Computed substitutions in a minibinder against a bacterial cyclophilin-like domain-containing protein

The target is a cyclophilin-like domain-containing protein from Bacteria, and the binder is a minibinder of 93 residues.

Target sequence: MKIQIKAKDAVLTATLSDSEAACDFASLLPLPLTMNDLFRREKYAHLPRAISEGGKRTHTYEVGDIAYWPPGPDVAIFYRHDGQRIPQPGIVVLGRIDSGVDVFDVPGSTSVTIALISGAQGRR

Starting binder, the first parent sequence: LAEQIEFITTATVENLAEEGGLTEEQKAELSELGQKLIDAAYDEDATFEERKAALEEFKEFIKKNAKLPDRGQAQVEDNLEQILELIEEIDAQ

Here is the predicted structure of the unmutated complex.
Amino acid sequence: MKIQIKAKDAVLTATLSDSEAACDFASLLPLPLTMNDLFRREKYAHLPRAISEGGKRTHTYEVGDIAYWPPGPDVAIFYRHDGQRIPQPGIVVLGRIDSGVDVFDVPGSTSVTIALISGAQGRR
Amino acid sequence: LAEQIEFITTATVENLAEEGGLTEEQKAELSELGQKLIDAAYDEDATFEERKAALEEFKEFIKKNAKLPDRGQAQVEDNLEQILELIEEIDAQ
Repeated sequence: MKIQIKAKDAVLTATLSDSEAACDFASLLPLPLTMNDLFRREKYAHLPRAISEGGKRTHTYEVGDIAYWPPGPDVAIFYRHDGQRIPQPGIVVLGRIDSGVDVFDVPGSTSVTIALISGAQGRR
Repeated sequence: LAEQIEFITTATVENLAEEGGLTEEQKAELSELGQKLIDAAYDEDATFEERKAALEEFKEFIKKNAKLPDRGQAQVEDNLEQILELIEEIDAQ
């Protein structure tokens, strides 16, 4: 399942996993979000509701990861690896940006709109 | 082990200096407390109690002065727990 992330001067694509969490995240789209910076590592924003936690839960991340932080409830995009582990309860992986994540390596908030591109049915 | 404590302490100081809502004076004091903890970690002659005391002083300063969003607070709390675990591991050697 492919999604589009439209930032101020860039349009990125990402690939969602086939997990319950990723499908539930997709059900919220389209989402306009103002994403805040955390520790020059990630951009994050509150979701309008909690989503399914069914998926890969991890305390690690890679640059480009899109993840769900249940206590927020937040979506996060990791754009820089800082070597720190993710605290309890961990993150649930939703997907990964295909390319161009470096556009998020800027100070402060970033406004985005996240939307489905294709494969909305999520067949396979 | 001391190298891991140094890494985590440095990361915590940097996180808080950037987003912890601290004054410039508080950032300087945080950096000094972090360095004291790192020095205690590398000091082969330091006791467990000395390393732990440095950690508690660092923790207490953070608890009193830092203001973070929930995700940031969770990260800092986990970092502090990791440092305690590493100090305990040094003592077990």

The structures and binding outcomes described here are computed estimates based on predicted interfaces, and none of them has been measured.

The first mutant combines four substitutions in the binder: Phe7His in helix 1, and Ala74Tyr, Asp78Tyr and Gln82Glu in helix 4. It is far inferior to the parent sequence by the score. In the parent, Phe7 lies against the target's Gly83, and His7 keeps no lasting contact. Tyr74 still covers the target's Trp69 and Pro87, as Ala74 does. Asp78 forms a salt bridge with the target's Arg85, which Tyr78 replaces with a hydrogen bond, while Glu82 hardly reaches Arg85. The loss of a charge pair at position 78 may contribute, but the four changes cannot be separated.

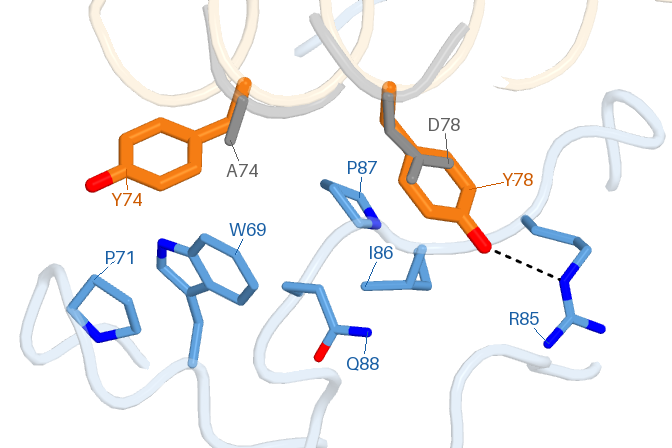
Close-up of Asp78Tyr and Ala74Tyr, with the old side chains in gray, the new ones in orange and the target's residues, including Trp69, Arg85 and Pro87, in blue. Throughout, dashed lines are the polar contacts of just the one model drawn; the discussion ignores those that don't recur across predictions.

Phe7Tyr, Ala11Val, Arg71Met and Gln82Glu make up the next mutant, and its modelled interaction is weaker than the parent's. Tyr7 exchanges the contact with the target's Gly83 for a hydrogen bond to the backbone of Asp82, and Val11 stays against Gln84. Glu82 even gains a salt bridge with the target's Arg85. At position 71, in helix 4, Arg pairs with the target's Glu42 and touches Trp69; Met71 touches Leu38 and Trp69 but carries no charge. The lost pairing with Glu42 is one plausible reason, though not an isolated one.

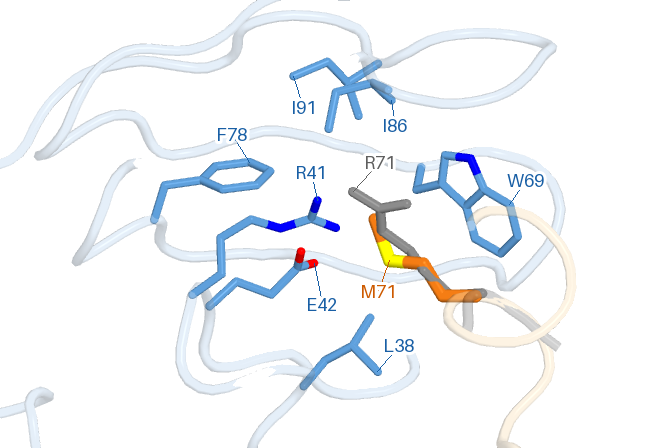
Close-up of Arg71Met, with the target's Leu38, Glu42 and Trp69 among the residues drawn.

Lys64Ala, a single substitution in helix 3, is predicted to be tolerated, scoring about level with the parent sequence, which is kept. Neither Lys64 nor Ala64 has a steady contact with the target, which fits the lack of effect.

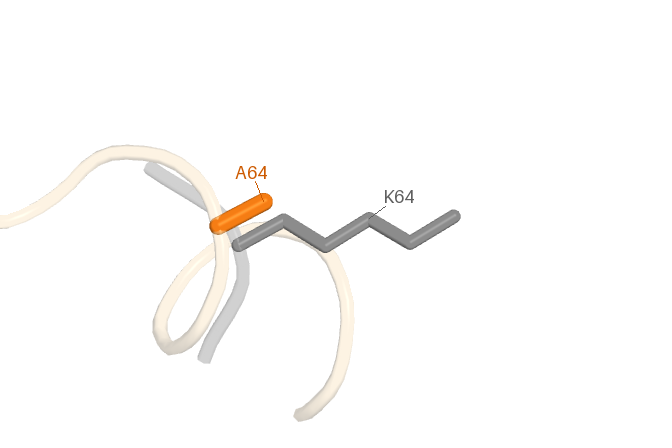
Close-up of Lys64Ala, where no target residue is close enough to be drawn.

Another mutant carries Glu19Arg in helix 1 with Gln75Asn, Asp78Glu and Gln82Glu in helix 4. The combination is predicted to be severely damaging. The model gives no trustworthy placement for the mutant, so only the parent's contacts can be read. There, Glu19 hydrogen-bonds to the backbone of the target's Phe39, and Gln75 bonds to Arg41 and to the backbone of Arg85 while lying against Phe39 and Gln84. Asp78 pairs with Arg85, and Gln82 rests on the same residue. Asn75 is shorter than Gln and may not span all of its partners, but any of the four changes could be responsible.

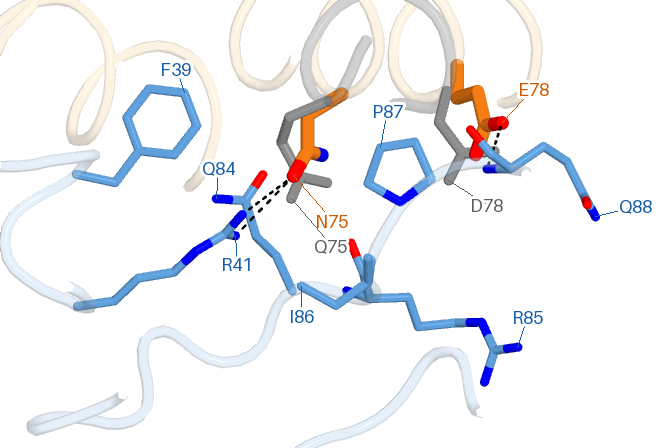
Close-up of Gln75Asn and Asp78Glu, with the target's Phe39, Arg41, Gln84 and Arg85 among the residues drawn.

Ile8Leu and Asn15Asp in helix 1, Glu32Arg in helix 2 and Arg71Lys in helix 4 are introduced together. This mutant is superior by the score and becomes the parent sequence. Positions 8 and 32 have no steady target contact before or after. Asp15 keeps its place against the target's Phe39 and its hydrogen bond to Gln84, although it now sits near the like-charged Asp82. Lys71 retains the salt bridge with the target's Glu42 and the contact with Trp69, and also touches Leu38. Keeping a positive charge beside Glu42 is compatible with the gain, but the credit cannot be assigned to any one substitution.

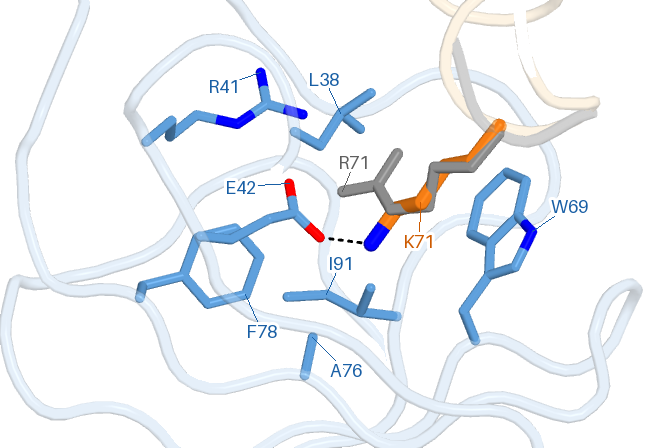
Close-up of Arg71Lys, with the target's Leu38, Arg41, Glu42 and Trp69 among the residues drawn.

Ala11Tyr is tested alone in helix 1, and the modelled interaction gets much weaker. Ala11 makes one small contact, with the target's Gln84. Tyr11 makes more: it touches Asp82, Gly83 and Gln84 and hydrogen-bonds to the backbone of Asp82. Meanwhile the binder's Phe7 loses its contact with Gly83. The likely problem is bulk, with the large ring taking space that Phe7 otherwise uses.

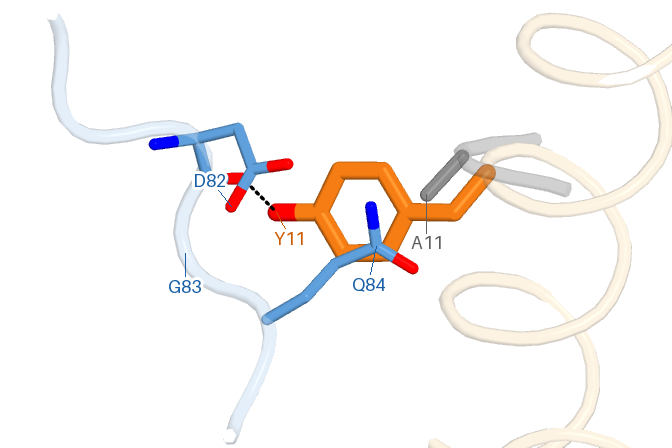
Close-up of Ala11Tyr, with the target's Asp82, Gly83 and Gln84 drawn.

Lys67Val, in the loop before helix 4, is another single substitution. It leaves the score essentially unchanged, and the parent sequence stays. Neither side chain holds a steady contact with the target, so little effect is expected from this position.

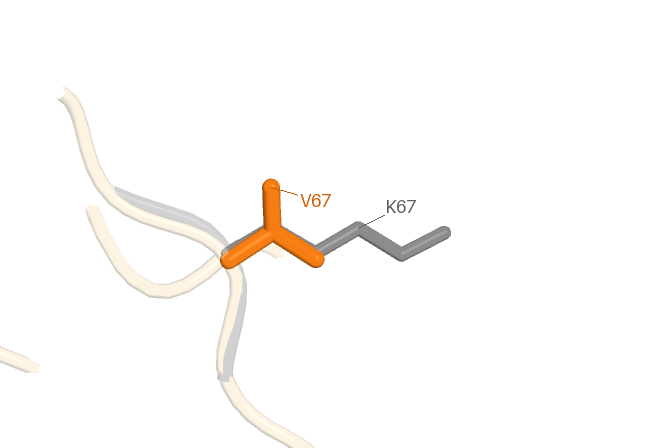
Close-up of Lys67Val, where no target residue is close enough to be drawn.

The following mutant joins Asp15Ser and Glu18Arg in helix 1 to Asp78Asn and Gln82Thr in helix 4. By the score it is far inferior to the parent. Ser15 preserves both the contact with the target's Phe39 and the hydrogen bond to Gln84. Glu18, which lies against the target's Arg40, becomes an Arg close to the like-charged Arg80. Asn78 still touches Pro87 but loses the salt bridge with Arg85, and Thr82 loses its contact with Arg85 altogether. Removing acidic charge near the target's arginines probably hurts, though the share of each substitution is unknown.

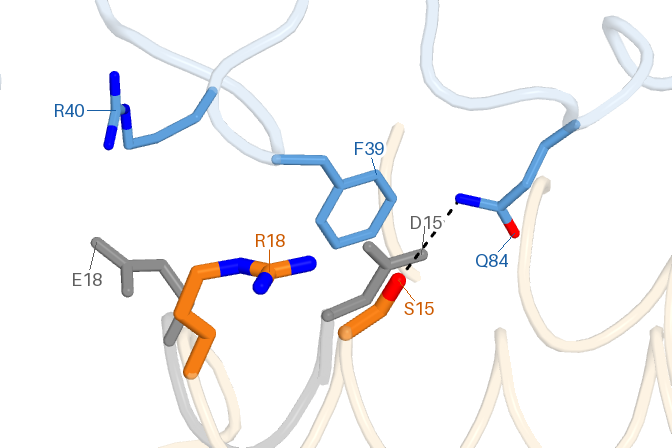
Close-up of Asp15Ser and Glu18Arg, with the target's Phe39, Arg40 and Gln84 drawn.

Ala11His returns to position 11 as a lone substitution, and it is predicted to be damaging. His11 touches the target's Asp82 and Gln84 and hydrogen-bonds to the backbone of Asp82, so it too gains contacts over Ala11. The binder's Glu18, however, no longer rests on the target's Arg40. As with Tyr11, a larger side chain may cost more in its surroundings than its own contacts return.

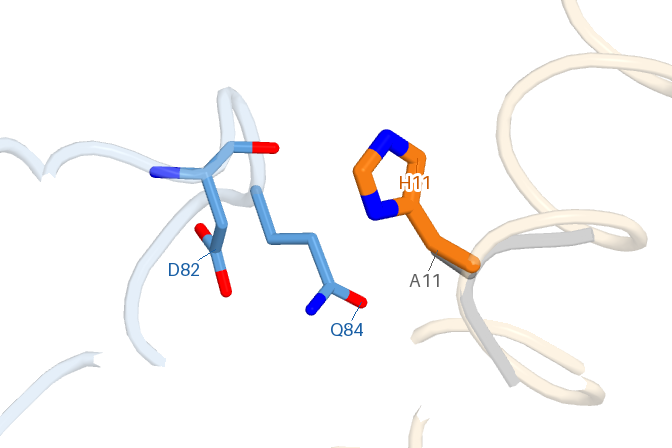
Close-up of Ala11His, with the target's Asp82 and Gln84 drawn.

Phe7Leu, also made alone, is inferior by the score. Phe7 lies against the target's Gly83, whereas Leu7 finds no steady partner. Lys71 picks up a contact with the target's Tyr44, which does not make up the difference. Leu is smaller than Phe and lacks its aromatic ring, so it may simply fill this spot less well.

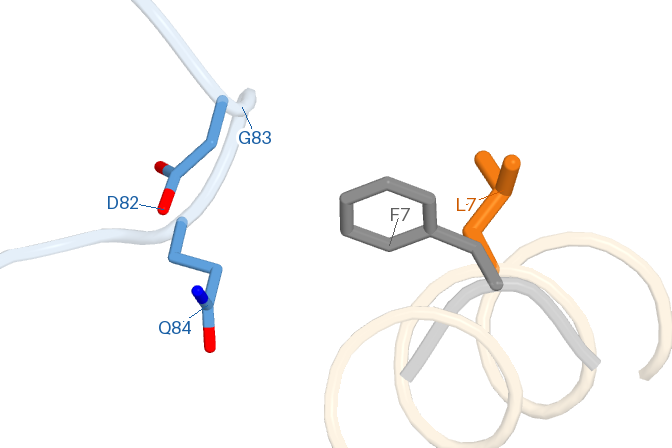
Close-up of Phe7Leu, with the target's Asp82, Gly83 and Gln84 drawn.

Glu19Phe in helix 1 is combined with Lys71Ser, Gly72Leu and Ala74Thr in helix 4. The mutant is predicted to be highly damaging, and its pose is too uncertain for new contacts to be described. In the parent, Glu19 hydrogen-bonds to the backbone of the target's Phe39, Lys71 pairs with Glu42, Gly72 only grazes Leu38 and Phe39, and Ala74 touches Pro87. Ser71 has no charge to offer Glu42, which may matter, but the other three changes remain equally open as causes.

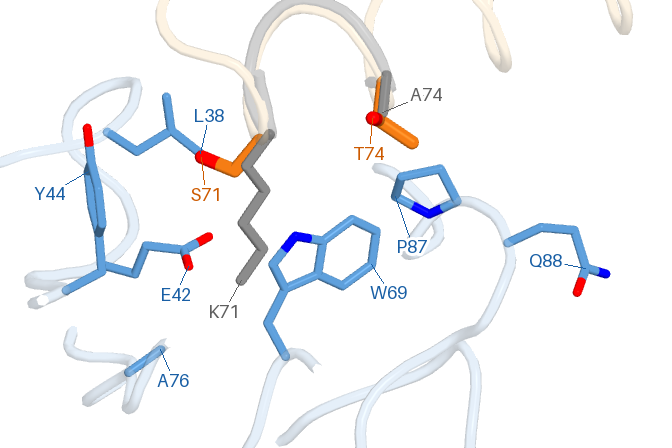
Close-up of Lys71Ser and Ala74Thr laid onto the earlier design's pose, with the target's Glu42, Trp69 and Pro87 among the residues drawn.

Glu19Asp is a single substitution in helix 1 that shortens an acidic side chain. It is predicted to be advantageous, and the mutant replaces the parent sequence. Asp19 keeps the hydrogen bond to the backbone of the target's Phe39 and the contact with Phe39 itself, but gives up Leu38. It remains near the like-charged Asp37. Glu18 now also touches Phe39, though it too comes close to Asp37. The shorter acid may fit better here, but the contacts alone do not fully explain the gain.

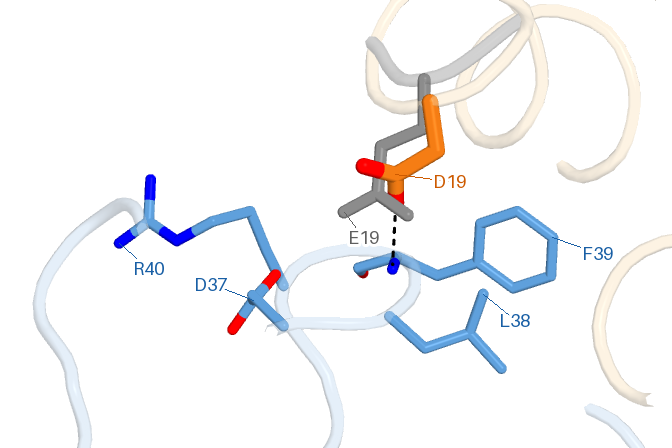
Close-up of Glu19Asp, with the target's Asp37, Leu38, Phe39 and Arg40 drawn.

Ala2Val in helix 1, Arg32Glu in helix 2, and Lys71Arg and Gly72Ala in helix 4 form the next mutant. Its modelled interaction is far weaker than the parent's. Positions 2 and 32 have no steady target contact in either version. Arg71 keeps the salt bridge with the target's Glu42, and Ala72 gains a contact with Phe39. Nearby in the binder, Leu68 loses Phe39 and Pro69 loses Tyr44. The added bulk at position 72 might disturb this neighboring loop, but the test does not isolate it.

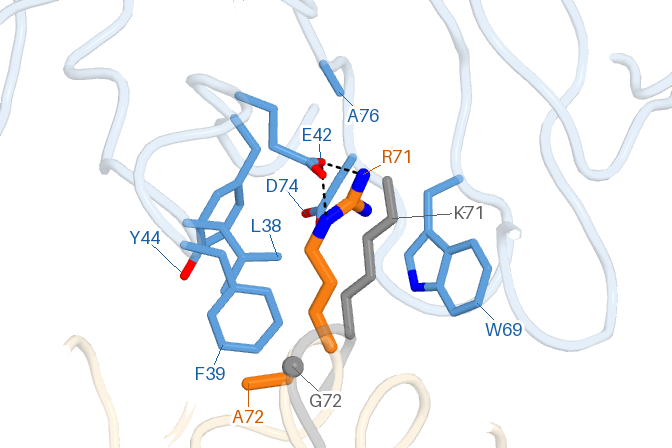
Close-up of Lys71Arg and Gly72Ala, with the target's Leu38, Phe39, Glu42 and Tyr44 among the residues drawn.

Ala11Val is next combined with Lys71Pro, Asp78Ala and Asn79Pro. The result is far inferior by the score, and no dependable pose emerges. The parent's Lys71 and Asp78 form salt bridges with the target's Glu42 and Arg85, and Asn79 hydrogen-bonds to Gln84. Proline generally disrupts a helix, and two of them inside helix 4 are a likely reason, although the lost charges could also contribute.

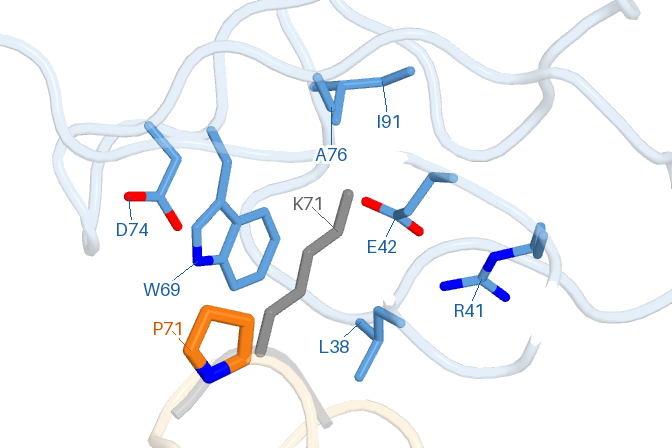
Close-up of Lys71Pro laid onto the earlier design's pose, with the target's Leu38, Glu42 and Trp69 among the residues drawn.

Asp15Pro and Glu18Asp in helix 1 are paired with Gln75Met and Gln82Leu in helix 4. This mutant is predicted to be strongly damaging, again without a pose that can be trusted. The parent's Asp15 and Gln75 both hydrogen-bond to the target, Glu18 touches Phe39 and Arg40, and Gln82 rests on Arg85. Proline within helix 1 is a plausible cause, but the combination leaves the matter open.

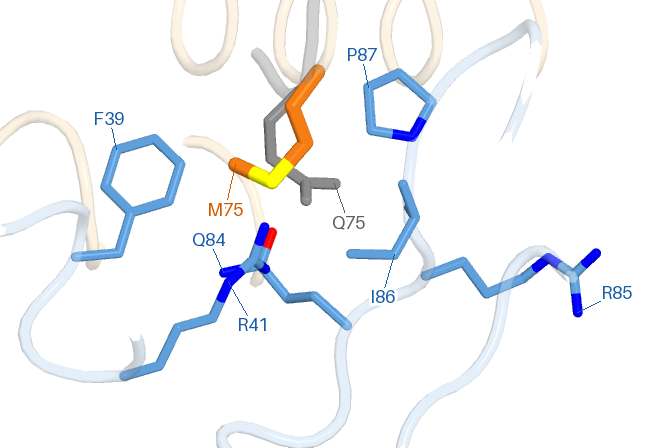
Close-up of Gln75Met, with the target's Phe39, Arg41, Gln84 and Arg85 among the residues drawn.

Gln75Met is then made alone, and the modelled interaction again becomes much weaker. Met75 touches the target's Phe39, Arg41, Gln84 and Pro87, so it is well surrounded. What disappears is the pair of hydrogen bonds from Gln75 to Arg41 and to the backbone of Arg85. Met cannot replace these polar interactions, which is the probable reason for the drop.

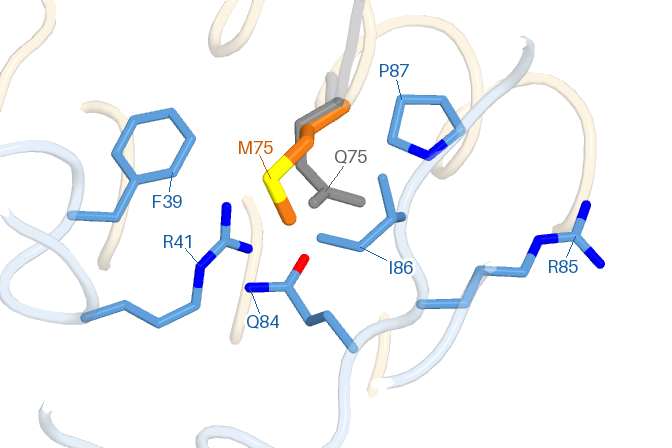
Close-up of Gln75Met as a single substitution, with the target's Phe39, Arg41, Gln84 and Arg85 among the residues drawn.

The best design overall is therefore the parent sequence carrying Ile8Leu, Asn15Asp, Glu19Asp, Glu32Arg and Arg71Lys, and it is far superior to the starting binder by the score.

Best binder sequence: LAEQIEFLTTATVEDLAEDGGLTEEQKAELSRLGQKLIDAAYDEDATFEERKAALEEFKEFIKKNAKLPDKGQAQVEDNLEQILELIEEIDAQ

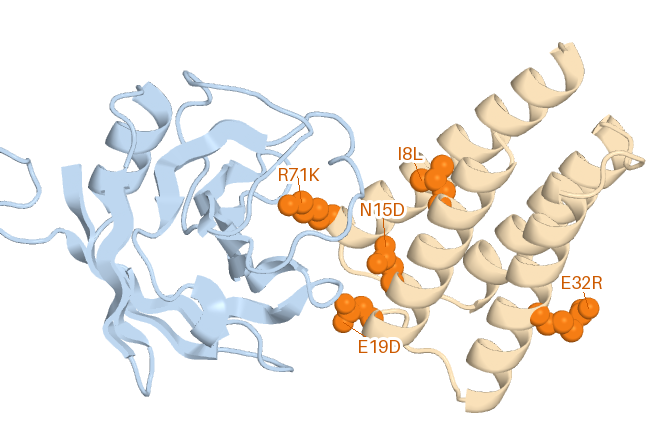
The whole complex, with the target in pale blue, the binder in pale orange and the side chains that differ from the start shown as orange spheres.

Taken together, the predictions favor a binder that meets this target with helix 1 and helix 4, each position having its own demand. Position 7 favors Phe beside the target's Gly83: Leu alone is worse, and His and Tyr appear only in weaker combinations. Position 11 favors a small residue, since Tyr and His each score worse alone despite gaining contacts. Position 19 favors a short acid that hydrogen-bonds to the backbone of Phe39, with Asp preferred over Glu in a direct test. Position 75 favors Gln, whose polar side chain serves Arg41 and the backbone of Arg85; greasy contact from Met does not compensate.

Other lessons are less certain because the substitutions came together. Position 71 seems to want a positive charge facing the target's Glu42, and Lys is present in the best design, but Arg keeps that salt bridge in a mutant that fares badly. Asp78 is best left to pair with Arg85, as every mutant that changes it scores far worse. Asp15 is compatible with a strong prediction, Gly72 and Ala74 have no successful replacement, and Gln82 is not improved by any combination tried, even one that adds a salt bridge. Proline inside either contacting helix is best avoided. Positions 64 and 67, away from the target, tolerate change but offer no predicted gain. The broader lesson is that more contacts do not guarantee a better score: a new side chain must also leave its neighbors' contacts in place.